Client: The target is a bacterial DUF2914 domain-containing protein, with this sequence: MKHIGAIVALSLLAGRGLAAQDTTKAAPAPPPPPAASPSVSVDEAAVAKGVVDRVPQDTGSVFPVDVGQLVLWTKVSGATSGGETTIHHVWFHGDTQVGDVELHVGGSPWRTWSKKTVPADWTGAWHVEVRDAAGTVLKRIDFTVGQ

The starting minibinder is: ETLYAPVDGDPAEVERRFRRRLSRREFRRFRREFRKLRREARREGGRGFIMLDENGVIFAMTDAPPR

Computed backbone of the complex, before any changes:
Amino acid sequence: MKHIGAIVALSLLAGRGLAAQDTTKAAPAPPPPPAASPSVSVDEAAVAKGVVDRVPQDTGSVFPVDVGQLVLWTKVSGATSGGETTIHHVWFHGDTQVGDVELHVGGSPWRTWSKKTVPADWTGAWHVEVRDAAGTVLKRIDFTVGQ
Amino acid sequence: ETLYAPVDGDPAEVERRFRRRLSRREFRRFRREFRKLRREARREGGRGFIMLDENGVIFAMTDAPPR
């Protein structure tokens, strides 16, 4: 994949003479625009069976196949005072994205959660990513159903 | 074709819309959770919504700041 560099040594010596012309070898890639997202950090995260009075219940990392539904509970520190932003809970079964939930963050500290149905045959490895508004993964929480 | 509804929407309308997309057993579970979540949101504040797509139902809640 990235180790096709065996051609590099030959190409560099001869290619310098050829690359002196307007080469398309180095595709002009403008730098990506800077992401101007408010700062958000994840203070706590837990996978749980439920939430009562803003507190996660029955937290863990391995759950039975008949659990039916699970919660990612997060407590985050938001951006500067007066700033509002969002985070996402992005749910994965194995490598397949099975949910993307946008959650409002209006202060610091701020608690958010999402509860996802879990079919009994969707066993094995799961994870949830907490992402900021720009799509940056702030935290990953792994768990297993069945195992 | 994601179905969205706010937790504080008209409960009869929300339940009717979701019933059309869920099996009888799934709908009973959805309704129990929806009504529970709705009561909690009305009592304690916070904002929430429900999503349904081919991957199932997601309930989402965000808190009000402690004040």

Consultant: Every structure and every effect on binding discussed here comes from computation, not experiment.

Client: What does Glu33Arg do in the binder's second helix?

Consultant: Glu33 forms a salt bridge with target Lys115 and a hydrogen bond with target Gln69. Predicted affinity falls sharply, and the mutant cannot be placed reliably. Arginine probably turns attraction to Lys115 into repulsion.

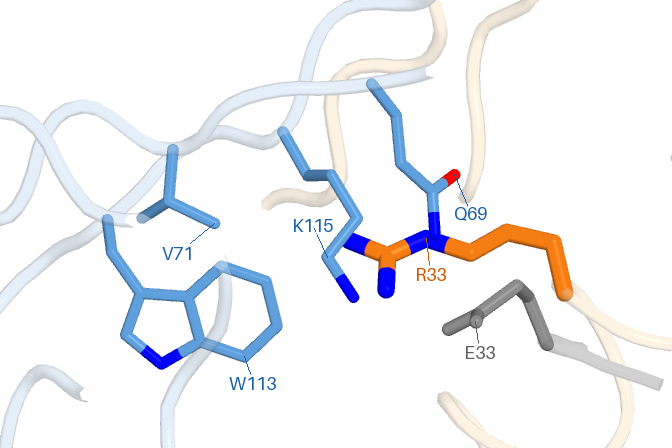
Glu33Arg overlaid on the earlier pose near target Gln69 and Lys115, with the old side chain gray, the new one orange and target residues blue. Dashes in these pictures mark polar contacts in a single prediction; the description keeps to bonds found in a majority of the models.

Client: And Glu33Asp, facing those same partners?

Consultant: It ranks far worse. Asp33 makes no lasting target contact, so charge alone seems insufficient without glutamate's reach.

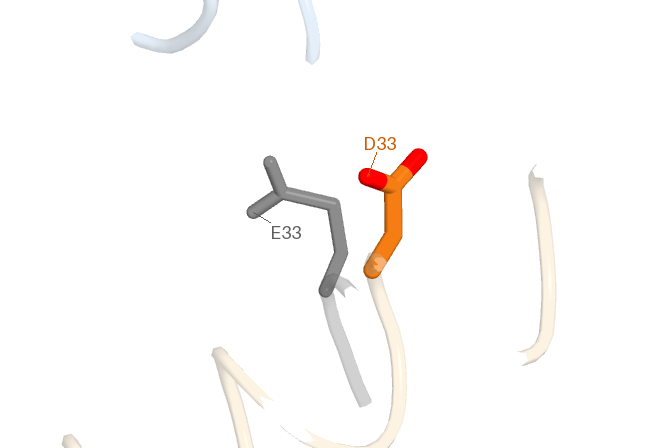
Glu33Asp with the old binder overlaid on the new pose, where no target residue is near enough to draw.

Client: What about Leu37Met, Met51Ile and Phe59Leu together?

Consultant: Leu37 rests against target Trp113, Met51 grazes target Asp100 and Val101, and Phe59 lies against target Lys115, pairing backbones with it. The trio is predicted to be very damaging. No dependable pose emerges, and the loss cannot be assigned to one mutation.

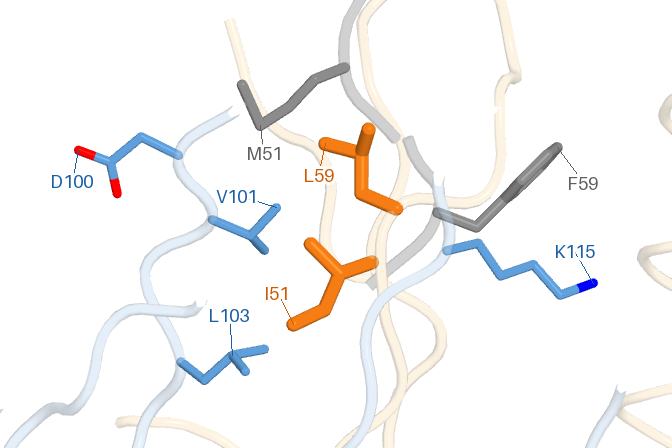
Phe59Leu and Met51Ile with target Asp100, Val101, Leu103 and Lys115.

Client: How about Lys36Asp, Val57Ile and Ile58Ala?

Consultant: Lys36 has no persistent partner, Val57 pairs with target Thr117's backbone, and Ile58 nestles against target Val101 and Lys116. This mutant is expected to reduce affinity greatly. Its placement is uncertain; losing Ile58's hydrophobic bulk is one possible cause.

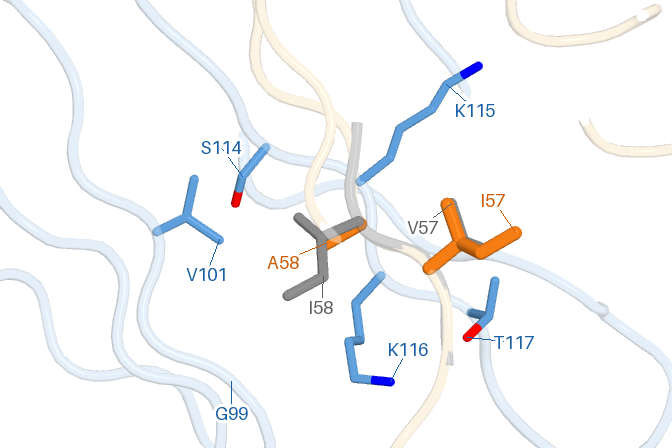
Ile58Ala and Val57Ile with target Val101, Lys116 and Thr117.

Client: What happens with Ala60Pro?

Consultant: Ala60, in the binder's third strand, brushes target Val101, Leu103, Trp113 and Ser114. The mutant ranks far worse and has no trustworthy pose. Proline lacks an amide hydrogen and probably distorts the strand that pairs with the target.

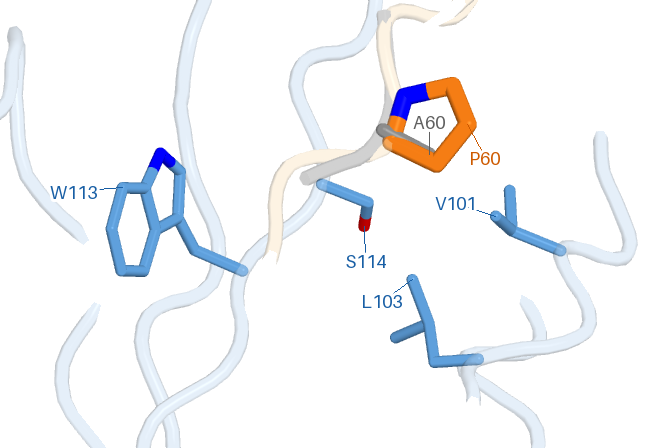
Ala60Pro with target Val101, Leu103, Trp113 and Ser114.

Client: And Phe49Leu, in the second strand?

Consultant: Phe49 leans on target Val101. Predicted affinity rises, so this mutant becomes the template. Leu49 has no regular target contact, but binder Ala60 now meets target Val101 and Leu103. Perhaps the smaller side chain lets its neighbors settle closer.

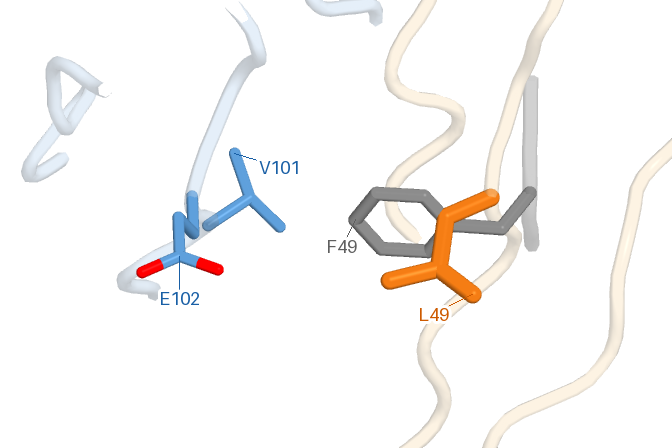
Phe49Leu with target Val101 and Glu102.

Client: What do Arg29Leu and Arg47Glu do?

Consultant: Arg29 skims target Gly68, while Arg47 lies against target His104 and hydrogen-bonds to it. Predicted affinity is about unchanged, and the template stays. Neither replacement holds a target contact, suggesting that the His104 interaction is dispensable.

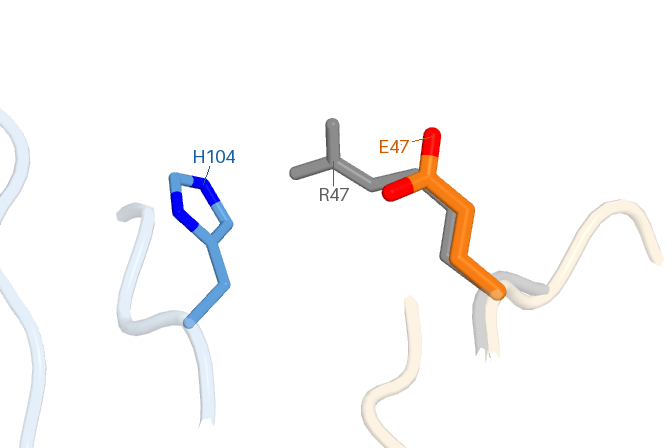
Arg47Glu with target His104.

Client: What about Val57Ile alone?

Consultant: Val57 bonds to target Thr117 through its backbone. The mutation is predicted to be tolerated, though it is not kept. Ile57 preserves those bonds, as a similar strand-favoring residue might. That points toward Lys36Asp or Ile58Ala in the earlier trio, although the template has since changed.

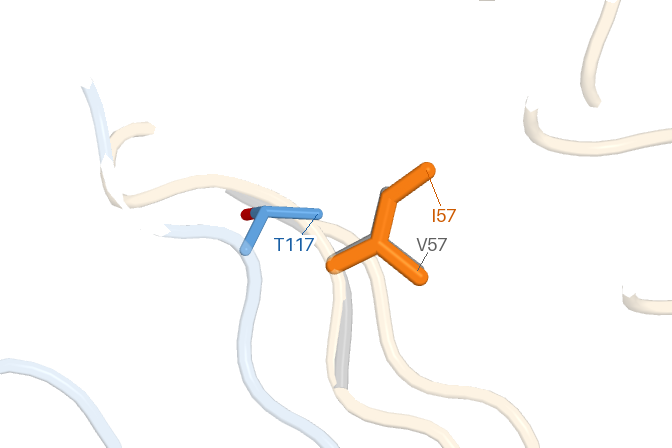
Val57Ile with target Thr117.

Client: How do Pro6Glu, Gly9Asp and Asp63Asn fare?

Consultant: Pro6 and Gly9 have no steady partners. Asp63 forms salt bridges with target Arg54 and Arg111 and pairs with Arg111's backbone. The combination is predicted to boost binding, and all three enter the template. Asn63 gives up the salt bridges but keeps the pairing, touches Arg54 and makes a backbone hydrogen bond to target Trp110. Glu6 and Asp9 stay off the interface. The contacts do not clearly explain the gain, and no single mutation can take credit.

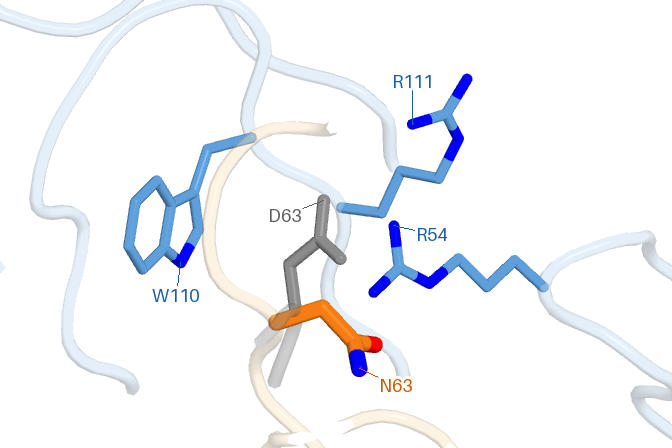
Asp63Asn with target Arg54, Trp110 and Arg111.

Client: What about Glu44Arg, Met61Glu and Pro65Glu?

Consultant: Glu44 sits near the like-charged target Asp53 and bonds through backbone to target Arg54. Met61 pairs with and lies against target Trp113, and Pro65 rests on target Trp110. Predicted affinity falls steeply. Arg44 gains a salt bridge with Asp53 and Glu61 a hydrogen bond with Trp113, but Glu65 leaves Trp110. Replacing nonpolar groups with charges beside the tryptophans may cost more than the new bonds return.

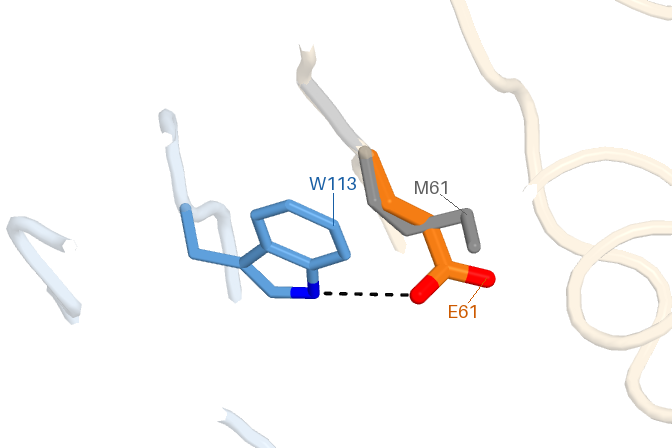
Met61Glu with target Trp113.

Client: And Gly56Gln, Asn63Tyr and Ala64Leu?

Consultant: Gly56 lightly touches target Lys116 and Thr117, Asn63 contacts target Arg54, Trp110 and Arg111, and Ala64 sits against Trp110. Together they are predicted to diminish binding substantially. Gln56 reaches target Lys116 and Trp122, Tyr63 adds target Trp113, and Leu64 bonds through backbone to Arg54. However, binder Asn55 loses target Val98 and Lys116, so replacing the neighboring glycine may strain that loop.

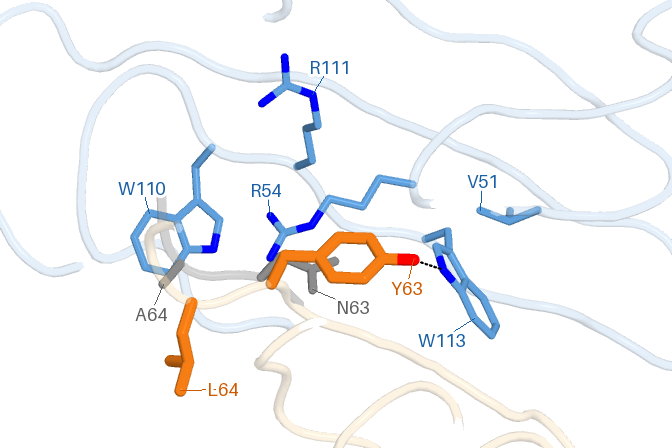
Asn63Tyr and Ala64Leu with target Arg54, Trp110, Arg111 and Trp113.

Client: What does Thr62Asp do?

Consultant: Thr62 hydrogen-bonds to target Trp110 and the backbone of target His104, and touches target Thr112. The mutant ranks worse. Asp62 keeps the His104 bond but loses Trp110, and binder Asn63 loses its backbone bonds to target Trp110 and Arg111. A carboxylate, unable to donate a hydrogen bond as a hydroxyl does, probably unsettles this end of the strand.

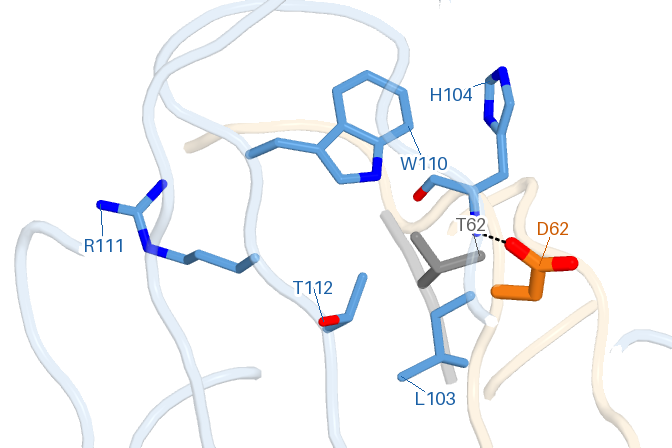
Thr62Asp with target Leu103, His104, Trp110, Arg111 and Thr112.

Client: And Met51Val in the binder?

Consultant: Met51 now lies against target Asp100 and Val101. The change is predicted to be neutral and is not adopted. Val51 retains only Val101, so the long side chain seems unnecessary. Binder Glu33 also loses its hydrogen bond to target Gln69, as it does with Val57Ile, hinting that its salt bridge matters more.

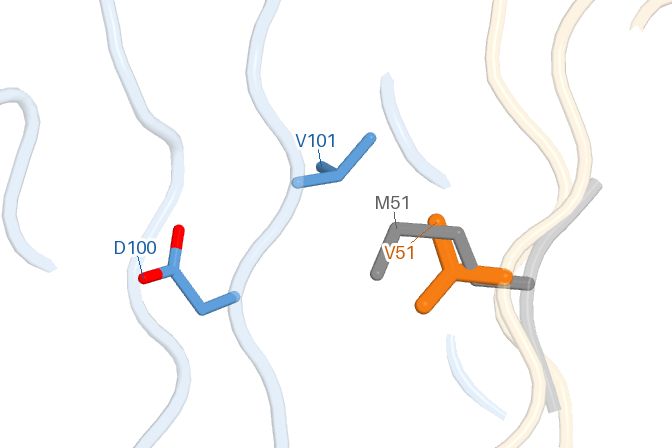
Met51Val with target Asp100 and Val101.

Client: What about Glu33Arg, Leu37Met and Asp53Ala?

Consultant: Glu33 engages target Gln69 and Lys115, Leu37 meets target Trp113, and the binder's Asp53 grazes target Val98. This set is expected to reduce affinity severely, and its pose is unreliable. Given its earlier result, Glu33Arg could suffice to explain that, leaving the other two unresolved.

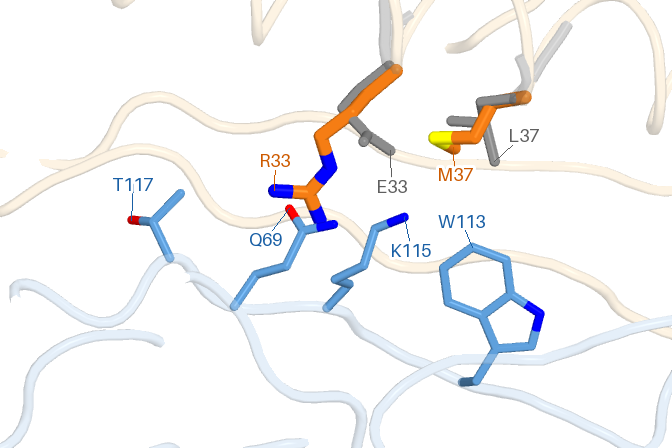
Glu33Arg and Leu37Met overlaid on the earlier pose, with target Gln69, Trp113 and Lys115.

Client: How about Met51Lys with Ala64Gly?

Consultant: Met51 contacts target Asp100 and Val101, and Ala64 contacts target Trp110. The pair is expected to enhance affinity and joins the template. Lys51 hydrogen-bonds to Asp100's backbone, and Gly64 makes a backbone bond to target Arg54. Binder Leu49 and Thr62 gain target Val101 and Leu103 respectively, while binder Pro65 leaves Trp110. Lysine may suit the acidic surroundings and glycine may free the loop, but their effects cannot be separated.

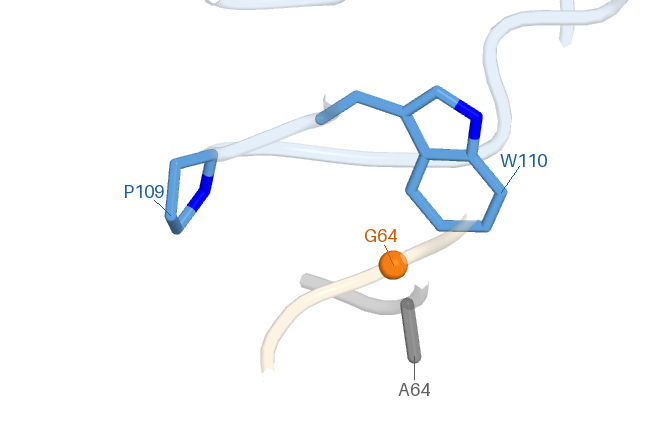
Ala64Gly with target Pro109 and Trp110.

Client: What happens with Arg17Trp and Phe59Tyr?

Consultant: Arg17, in the first helix, has no stable target contact; Phe59 pairs with and rests against target Lys115. The mutant ranks much worse. Tyr59 keeps those contacts, but the pose shifts: Trp17 meets target Ile4 and Gly5, while binder Leu49 and Thr62 lose target Val101 and Leu103. An exposed tryptophan may favor a competing arrangement, though the tyrosine could also contribute.

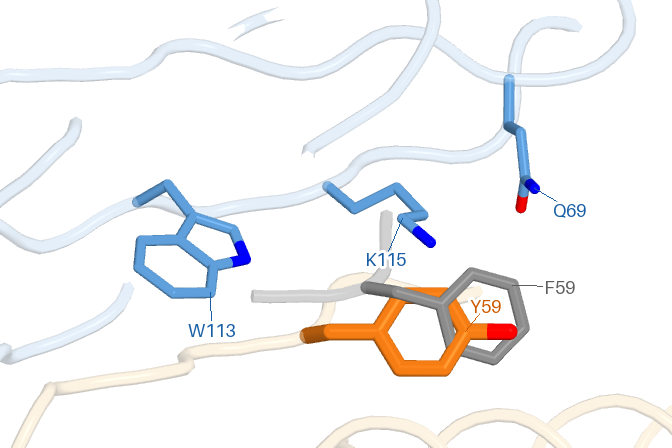
Phe59Tyr with target Gln69, Trp113 and Lys115.

Client: And Ala60Phe, Thr62Ser and Asn63Gln?

Consultant: Ala60 touches target Ser114, Thr62 contacts target Leu103, His104 and Trp110, and Asn63 meets target Arg54 and Arg111. Predicted affinity holds about level, so the template stands. Phe60 adds target Val101 and Leu103, Ser62 keeps both hydrogen bonds but loses Leu103, and Gln63 preserves its predecessor's contacts. Gains and losses may cancel.

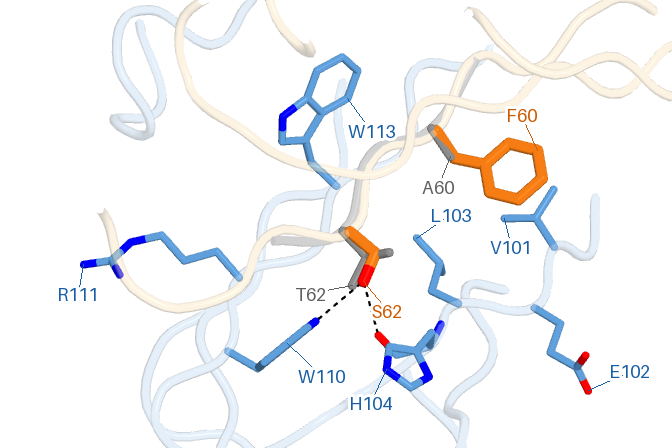
Thr62Ser and Ala60Phe with target Val101, Leu103, His104 and Trp110.

Client: Which design is best overall?

Consultant: The one carrying Pro6Glu, Gly9Asp, Phe49Leu, Met51Lys, Asp63Asn and Ala64Gly. It ranks far better than the start, with a confidently predicted interface: ETLYAEVDDDPAEVERRFRRRLSRREFRRFRREFRKLRREARREGGRGLIKLDENGVIFAMTNGPPR

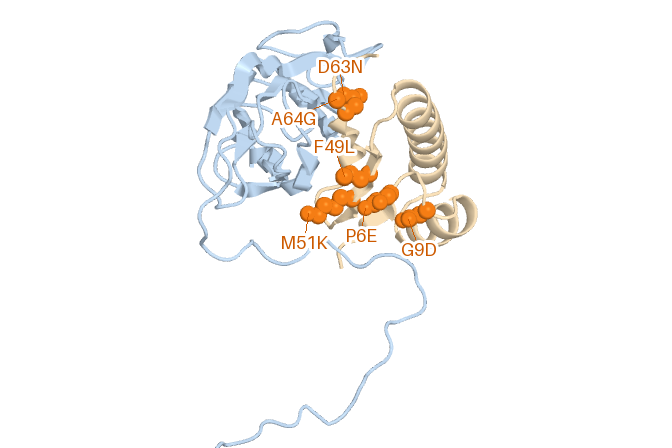
The final complex, with the target pale blue, the binder pale orange and side chains that differ from the start as orange spheres.

Client: So what does this target want from a binder?

Consultant: The predictions favor a strand whose residues 57, 59, 61 and 63 pair backbones with target Thr117, Lys115, Trp113 and Arg111. Beside it, they favor glutamate at binder position 33, with the charge and length to reach Lys115, and a small hydroxyl side chain at 62 for target His104 and Trp110.

Binder Leu37 and Met61 cover target Trp113, Ile58 covers target Val101, and Phe59 lies along Lys115. Keeping these hydrophobic looks prudent, although they change only in combinations. At binder position 49, leucine is preferred to phenylalanine. Lys51, a neutral amide at 63 and Gly64 are favored as parts of groups, and salt bridges from position 63 appear unnecessary.

The predictions argue against arginine or aspartate at 33, proline at 60 and aspartate at 62. Less certainly, they discourage new charges beside the target's tryptophans, replacing binder Gly56, and an exposed aromatic at binder position 17.